Mutations in an antibody Fv against HypC

The target was the hydrogenase isoenzymes formation protein HypC from Eubacteriales.

Target (residues unprefixed): MCLAVPAKIKSIDGNMAYADMFGIEKIVDIELIQNPHRDDYILVHAGFAIEKINMEYYDYLQQIFEQETYEEADTDEK

Starting Fv (heavy chain H:, light chain L:, each numbered sequentially): VH: EVKLVESGGGLVKPGGSLKLSCAASGFTISDYVMSWVRQTADKRLEWVASIIAIDLKYYSGSVKGRFTISRDIARNILYLQMSSLRSEDTAMYYCARLDGEDTNTLHWGQGTLVTVSS VL: DVVVTQTPLSLPVSLGDQASISCRSSEVYKFEEINNFMEWYLQKPGQSPKLLIYKASNRAPGVPDRFSGSGSGTDFTLKISRVEAEDLGVYYCFDGRSIFLKFGGGTKLEIK

Backbone model:
């Protein structure tokens, strides 16, 4: 079961959007999101936006993902 | 090898119920959008229902309120519970996996026939 | 709301003929990278649909080079340069830009 990945909508084109996922722009289907806007924060699963989230939760998830990445790289040396 | 095998189709009277199953192998169904698509006698393809993530479910207007999509993640099985069946529900029902990466392609099962007739 | 219109619905041919099938999507996108998300499937008699072409013009593995796809935006075409008996069946286009799975109405390729 894959984790949903936090993303930020950068630009919208109909059912599709470019979204920022940890500094990488990816094309995401936003058809399931009601009233999507640029700069909205979303969760992405299997290439589809499944939920709009608030900035506080987005920031929290960003910190968790970045901290886990940093900790994994640090422990590889041991 | 990705493989989808549908079962549970048959003859049922209007107003009746059936539960379709789709056994998946070669991948984990919770990692993909899983869908039911039906093909009527005129060979038209019609989207029926989809399930994504933990429990997000979507239905076409023609089946909403009568059909329920579900899955058993431990057994890797997708289900379609059909109720209040009508003659227009007669079709070959396919299980499909939507590959949501760069291609958005479908992988199809072999289908199971549902006939709703008096 | 995406609508996919496929023509013709029936395409009688002789073996060896060239065949051409058209698909039109009601949506065109500003992003060039998603204006080619049109796929073609072939359903041979007694079988389930199988992928022929993805992203408008890329042949799926094992698909002969007599099949070619083209188009972008709203208008897409599948061509078969020399029809063989194994090519008979129903062809469908599919717009991959909707999770609600939008199909063309199908084209039955059959012998005259």

Binding was never measured; all structures and effects described here are computed predictions.

1. H:S30→N/H:L56→G/L:Y29→T/L:F100→H was predicted to weaken binding relative to the starting design. H:N30 kept the backbone hydrogen bond to H45, but H:G56 had no side chain to reach I50, and L:H100 lost the packing against L32. L:T29 traded contact with D13, G14 and M16 for a hydrogen bond to D13, which probably could not offset so much lost packing.

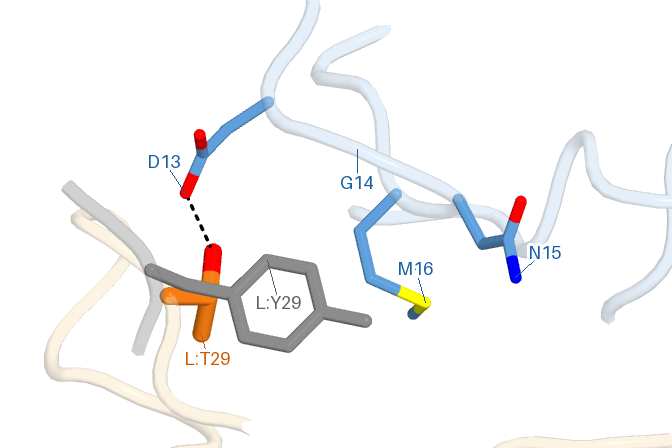
L:Y29→T near D13 and M16, with the old side chain gray, the new one orange and target residues blue. Dashes in these pictures mark polar contacts in a single prediction; the text counts only contacts that most of the models share.

2. L:Y29→S/L:I99→L was computed to be strongly unfavorable. In CDR-L3, L:L99 still touched L32 and F48 and kept its backbone bond to E31. In CDR-L1, L:S29 hydrogen-bonded to D13 but gave up the ring's packing, and L:F31 lost its backbone bond to D13. This points toward CDR-L1, although leucine's different shape may also have mattered.

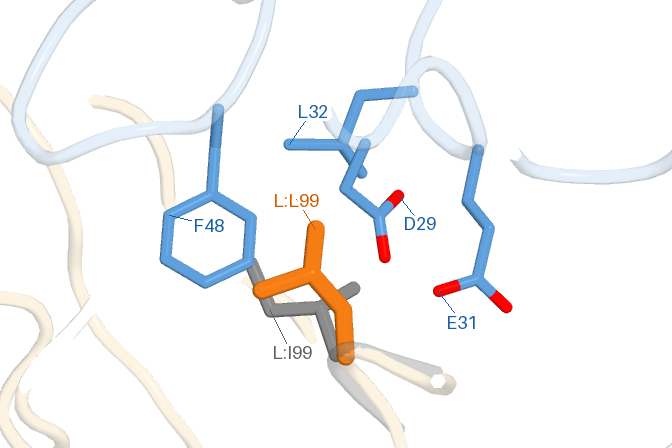
L:I99→L beside E31, L32 and F48.

3. H:Y58→R/L:E33→W was predicted to be deleterious. H:R58 still lay against L32, while L:W33 replaced a hydrogen bond to Y18 with broad packing on D13, M16, A17, Y18 and I27. Across the interface, H:I52 lost H45, F48 and I50, suggesting that the gain on one side came at the other's expense.

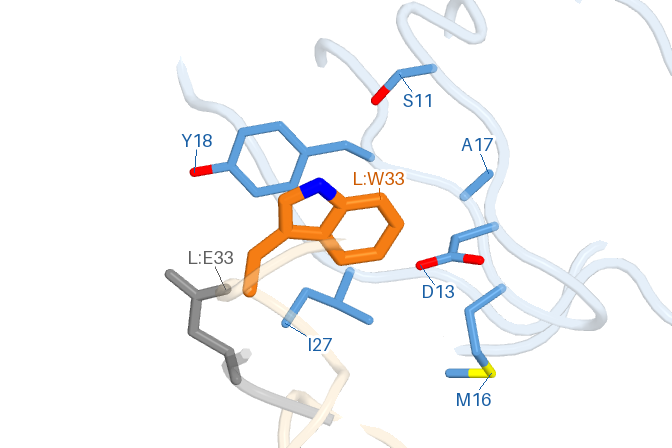
L:E33→W with D13, M16, Y18 and I27.

4. H:G100→P/L:Y29→H was predicted to bind more weakly. In CDR-H3, proline packed on A46 where glycine had only grazed the A46–F48 stretch. L:H29 retained D13 but lost G14 and M16, so the smaller ring or the stiffened heavy-chain loop could have been responsible.

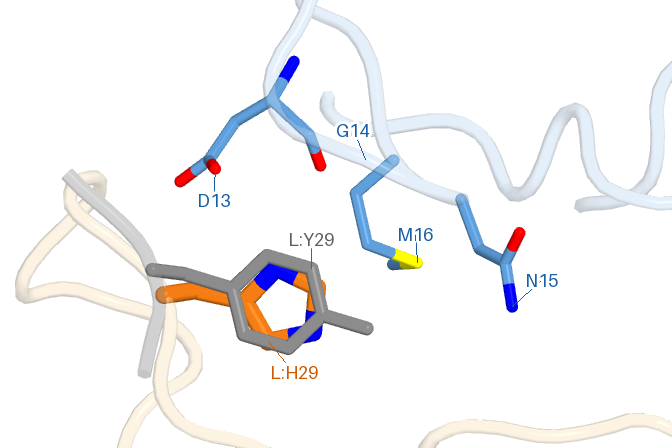
L:Y29→H beside the D13–M16 segment.

5. H:A53→T/L:E33→L was computed to be unfavorable. H:T53 only brushed H45, on which alanine had packed, and L:L33 touched Y18 and I27 but could not hydrogen-bond to the tyrosine. As in variant 3, H:I52 lost its hold on H45, F48 and I50. The starting design remained the running best.

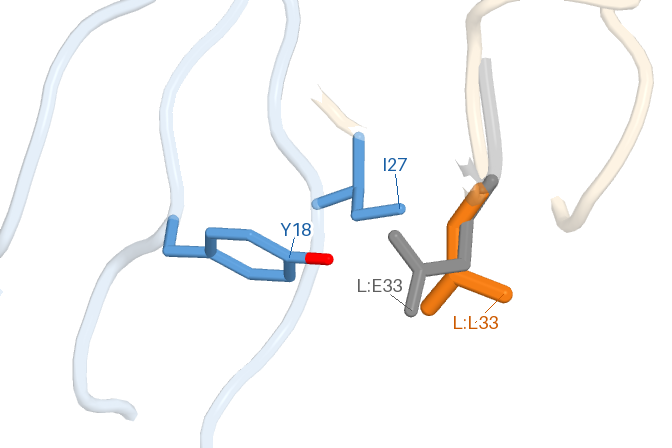
L:E33→L next to Y18 and I27.

6. H:A53→Y/H:L56→M, both in CDR-H2, was predicted to strengthen binding and became the running best. Alanine had reached only H45, whereas H:Y53 spanned C2, A4, H45 and I50, and H:M56 preserved the contact with I50. A broad ring plausibly suits this largely nonpolar patch, though neither mutation was tested alone.

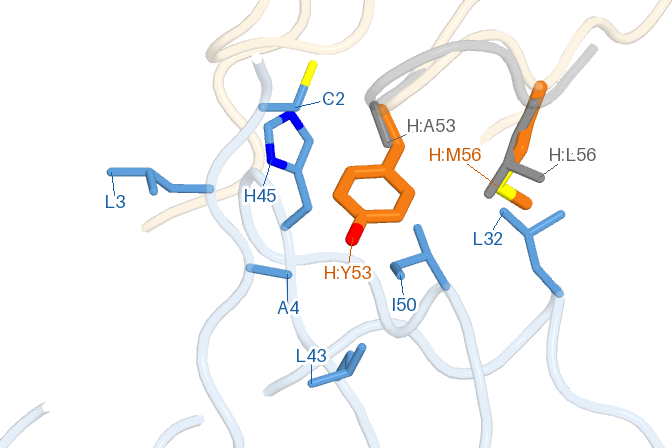
H:A53→Y/H:L56→M with C2, A4, H45 and I50.

7. H:G100→Y/L:F31→E/L:S98→G/L:F100→R was predicted to be beneficial, and all four mutations were carried forward. H:Y100 packed on D29, G47 and F48 and hydrogen-bonded to D29, where glycine had offered little. L:G98 exchanged serine's bond to E31 for a backbone bond to D29. L:E31 kept the backbone bond to D13 and the contact with Y18, while L:R100 lost phenylalanine's contact with E31. The new interactions around D29 are a likely source of the gain.

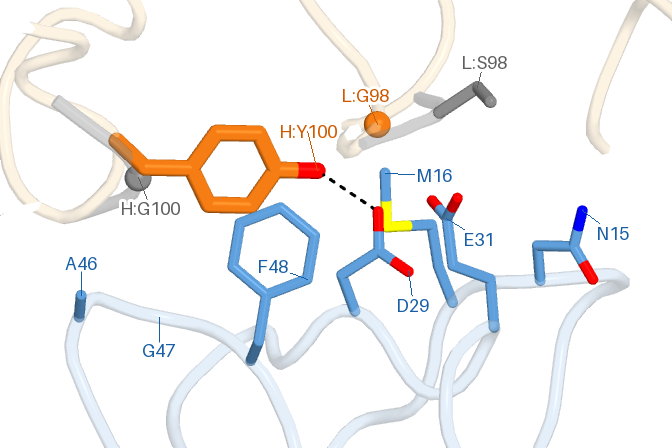
H:G100→Y/L:S98→G around D29, E31, G47 and F48.

8. H:Y32→K/H:Y100→H was predicted to be neutral, leaving variant 7 as the running best. H:K32, like tyrosine, only skimmed H45 and A46. H:H100 reproduced the packing and the bond to D29, although H:E101 lost contact with G47. Another polar aromatic ring therefore seemed acceptable at H:100.

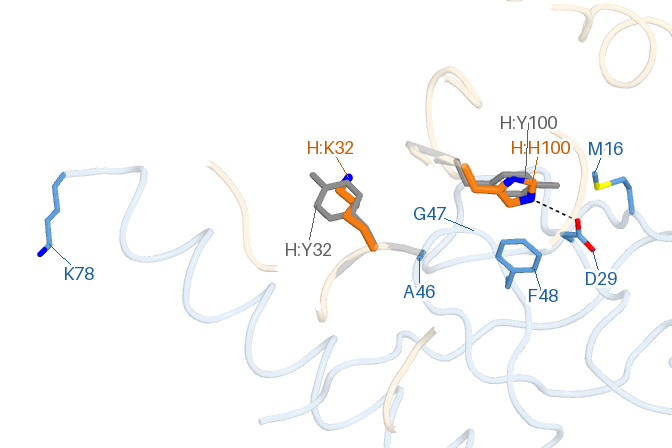
H:Y100→H/H:Y32→K near D29, A46, G47 and F48.

9. H:Y58→L/L:E33→L was predicted to weaken binding sharply. H:L58 still touched L32, while L:L33 met M16 and Y18 where glutamate had packed on I27. H:Y100 also lost D29. These contacts do not clearly explain the size of the drop, but both positions had been changed in earlier unfavorable variants.

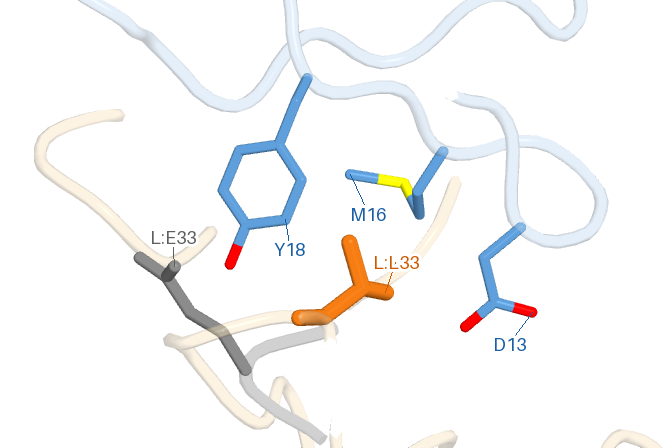
L:E33→L with D13, M16 and Y18, the old binder superposed on the new pose.

10. H:I52→L/L:G98→D was computed to be strongly unfavorable, and no reliable binding pose emerged. H:I52 had packed on L32, H45 and F48, and L:G98 had bonded to D29 through its backbone. Aspartate there might be repelled by D29 and E31, or leucine might fit the hydrophobic patch poorly.

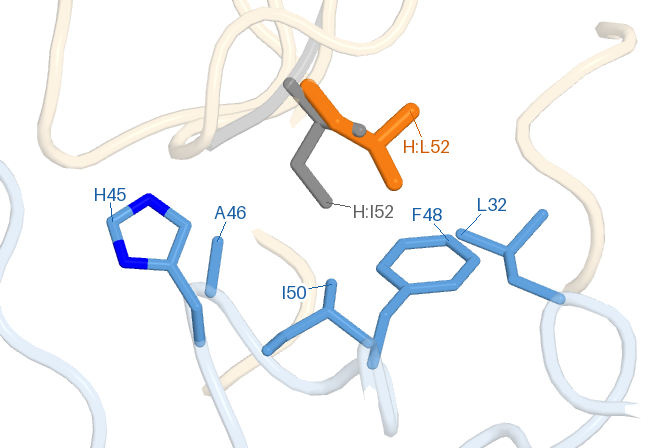
H:I52→L near L32, H45 and F48, the variant superposed on the earlier design's pose.

11. H:S30→D/L:E31→D left predicted binding essentially unchanged and was not kept. The backbone bonds to H45 and D13 both survived, as might be expected of bonds that need no particular side chain. H:D30 added contact with C2 and L:D31 a hydrogen bond to Y18, without evident benefit.

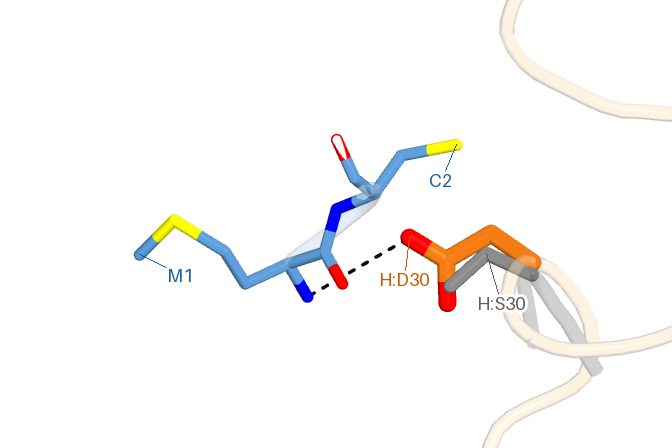
H:S30→D beside M1 and C2.

12. H:Y53→A/H:Y100→F was predicted to be highly deleterious. H:A53 kept only I50, giving up C2, A4 and H45. H:F100 retained the ring's packing and added M16 but had no hydroxyl to bond to D29, and L:E31 sat close to the like-charged D13. Together with variant 6, this suggests that H:Y53 mattered, though it was not isolated.

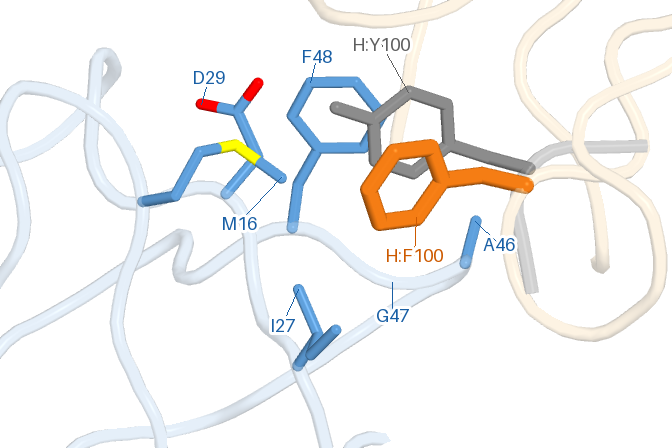
H:Y100→F among M16, D29, G47 and F48.

13. H:Y32→I/H:V33→R/H:Y53→M/L:E27→L was predicted to bind far more weakly, and its placement on the target was uncertain. H:Y32 and L:E27 had been peripheral, but H:V33 had packed on F48 and H:Y53 had extended from C2 to I50. Putting a long, charged side chain against F48 and removing the ring at H:53 are both plausible causes.

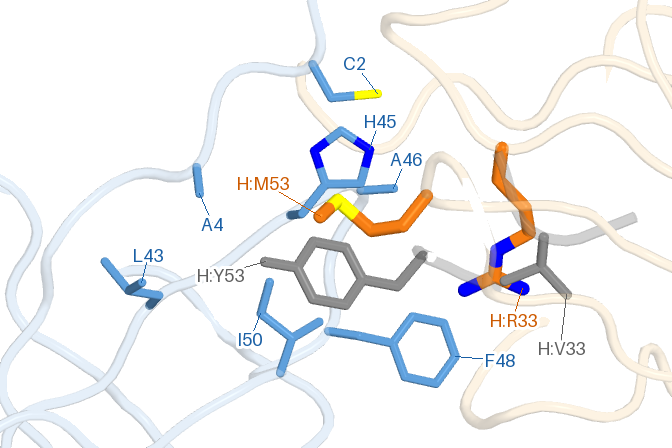
H:Y53→M/H:V33→R with C2, A4, H45, F48 and I50.

14. H:D31→N/H:Y32→R/H:I52→F/L:G98→D was computed to be very unfavorable, again without a dependable pose. H:D31 and H:Y32 had made only glancing contact with H45 and A46. Phenylalanine may have crowded the space H:I52 filled, or L:D98 may have opposed the acidic D29. Variant 10 also changed both positions, so their effects cannot be separated.

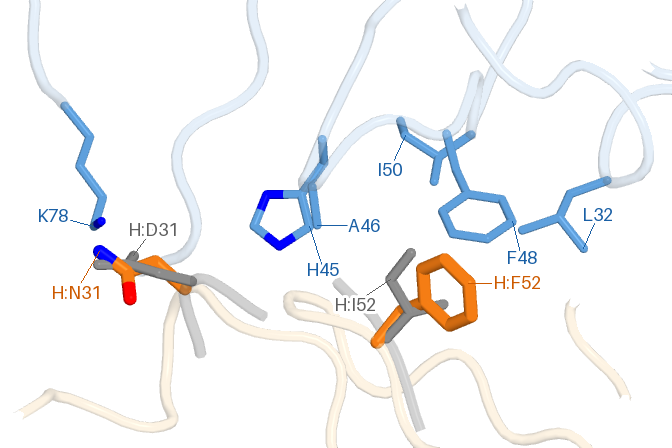
H:I52→F/H:D31→N near L32, H45, A46 and F48, the variant superposed on the earlier design's pose.

15. H:D31→L/L:Y29→W was predicted to weaken binding greatly. H:L31 stayed marginal, and L:W29 covered the same D13–M16 segment as tyrosine. Elsewhere, H:Y53 lost C2, H:E101 lost G47 and L:I34 lost D13, while H:L98 gained F48 and L:I34 gained Y18. These modest shifts do not readily account for so large an effect.

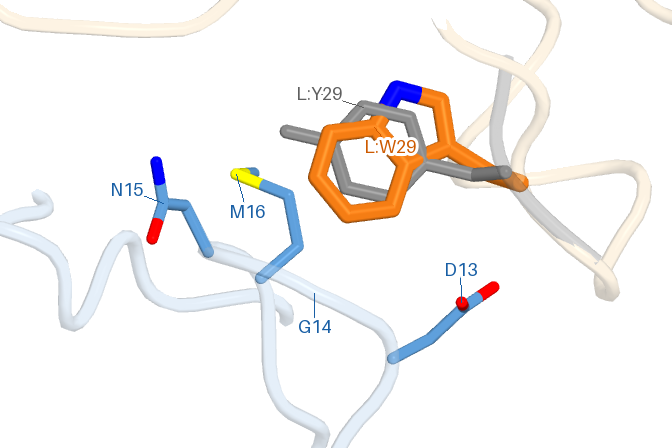
L:Y29→W against D13, G14, N15 and M16.

16. L:F37→M/L:M38→I, both in CDR-L1, was predicted to bind more tightly and replaced variant 7 as the running best. Neither old residue had made lasting contact with the target. The flexible L:M37 packed on M16, while L:I38 made no contact and could have acted only indirectly. L:I34 gained Y18 and H:L98 gained F48. H:Y100 gained A46 but lost F48 and D29, so its hydrogen bond was apparently dispensable here.

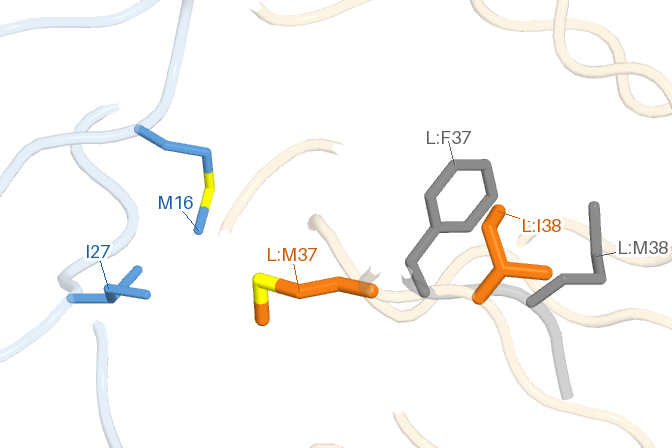
L:F37→M/L:M38→I with M16 and I27.

Variant 16, which combined its own mutations with those of variants 6 and 7, was the best design overall. Its interface was modelled with confidence, and it was predicted to bind far more tightly than the starting Fv.

Final sequence: VH: EVKLVESGGGLVKPGGSLKLSCAASGFTISDYVMSWVRQTADKRLEWVASIIYIDMKYYSGSVKGRFTISRDIARNILYLQMSSLRSEDTAMYYCARLDYEDTNTLHWGQGTLVTVSS VL: DVVVTQTPLSLPVSLGDQASISCRSSEVYKEEEINNMIEWYLQKPGQSPKLLIYKASNRAPGVPDRFSGSGSGTDFTLKISRVEAEDLGVYYCFDGRGIRLKFGGGTKLEIK

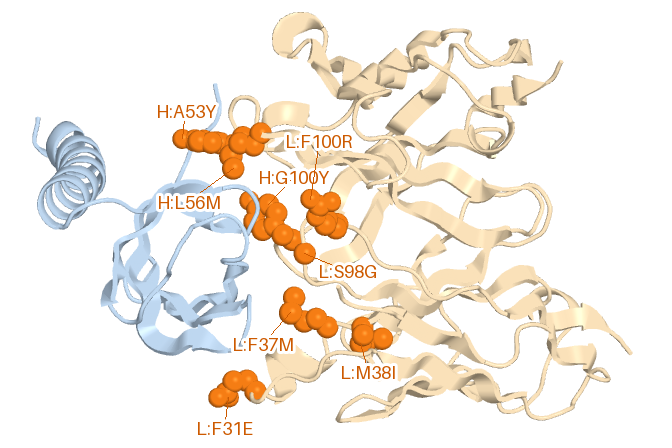
The final complex, with the target pale blue, the binder pale orange and side chains that differ from the start as orange spheres.

The predictions favor a binder that covers two largely nonpolar patches on HypC. Around L32, H45, F48 and I50, they favor compact hydrophobic side chains at H:V33, H:I52, H:L98 and L:I99, with H:M56 and H:Y58 against L32. A broad ring at H:53 extends this cover to C2 and A4, and tyrosine or histidine suits H:100 near G47. Around M16, Y18 and I27, they favor L:Y29, hydrophobic L:I34 and L:M37, and a glutamate at L:33 that can hydrogen-bond to Y18.

Backbone hydrogen bonds complete the modelled interface, from H:S30 to H45, L:K30 and L:E31 to D13, L:G98 to D29, and L:I99 to E31. Side chains at H:30 and L:31 appeared comparatively free to vary.

The predictions argue against replacing L:Y29, H:I52 or H:Y58, removing the ring at H:53, making L:33 hydrophobic, or placing arginine against F48 or aspartate beside D29. Because every variant carried several mutations, these preferences are inferred from combinations.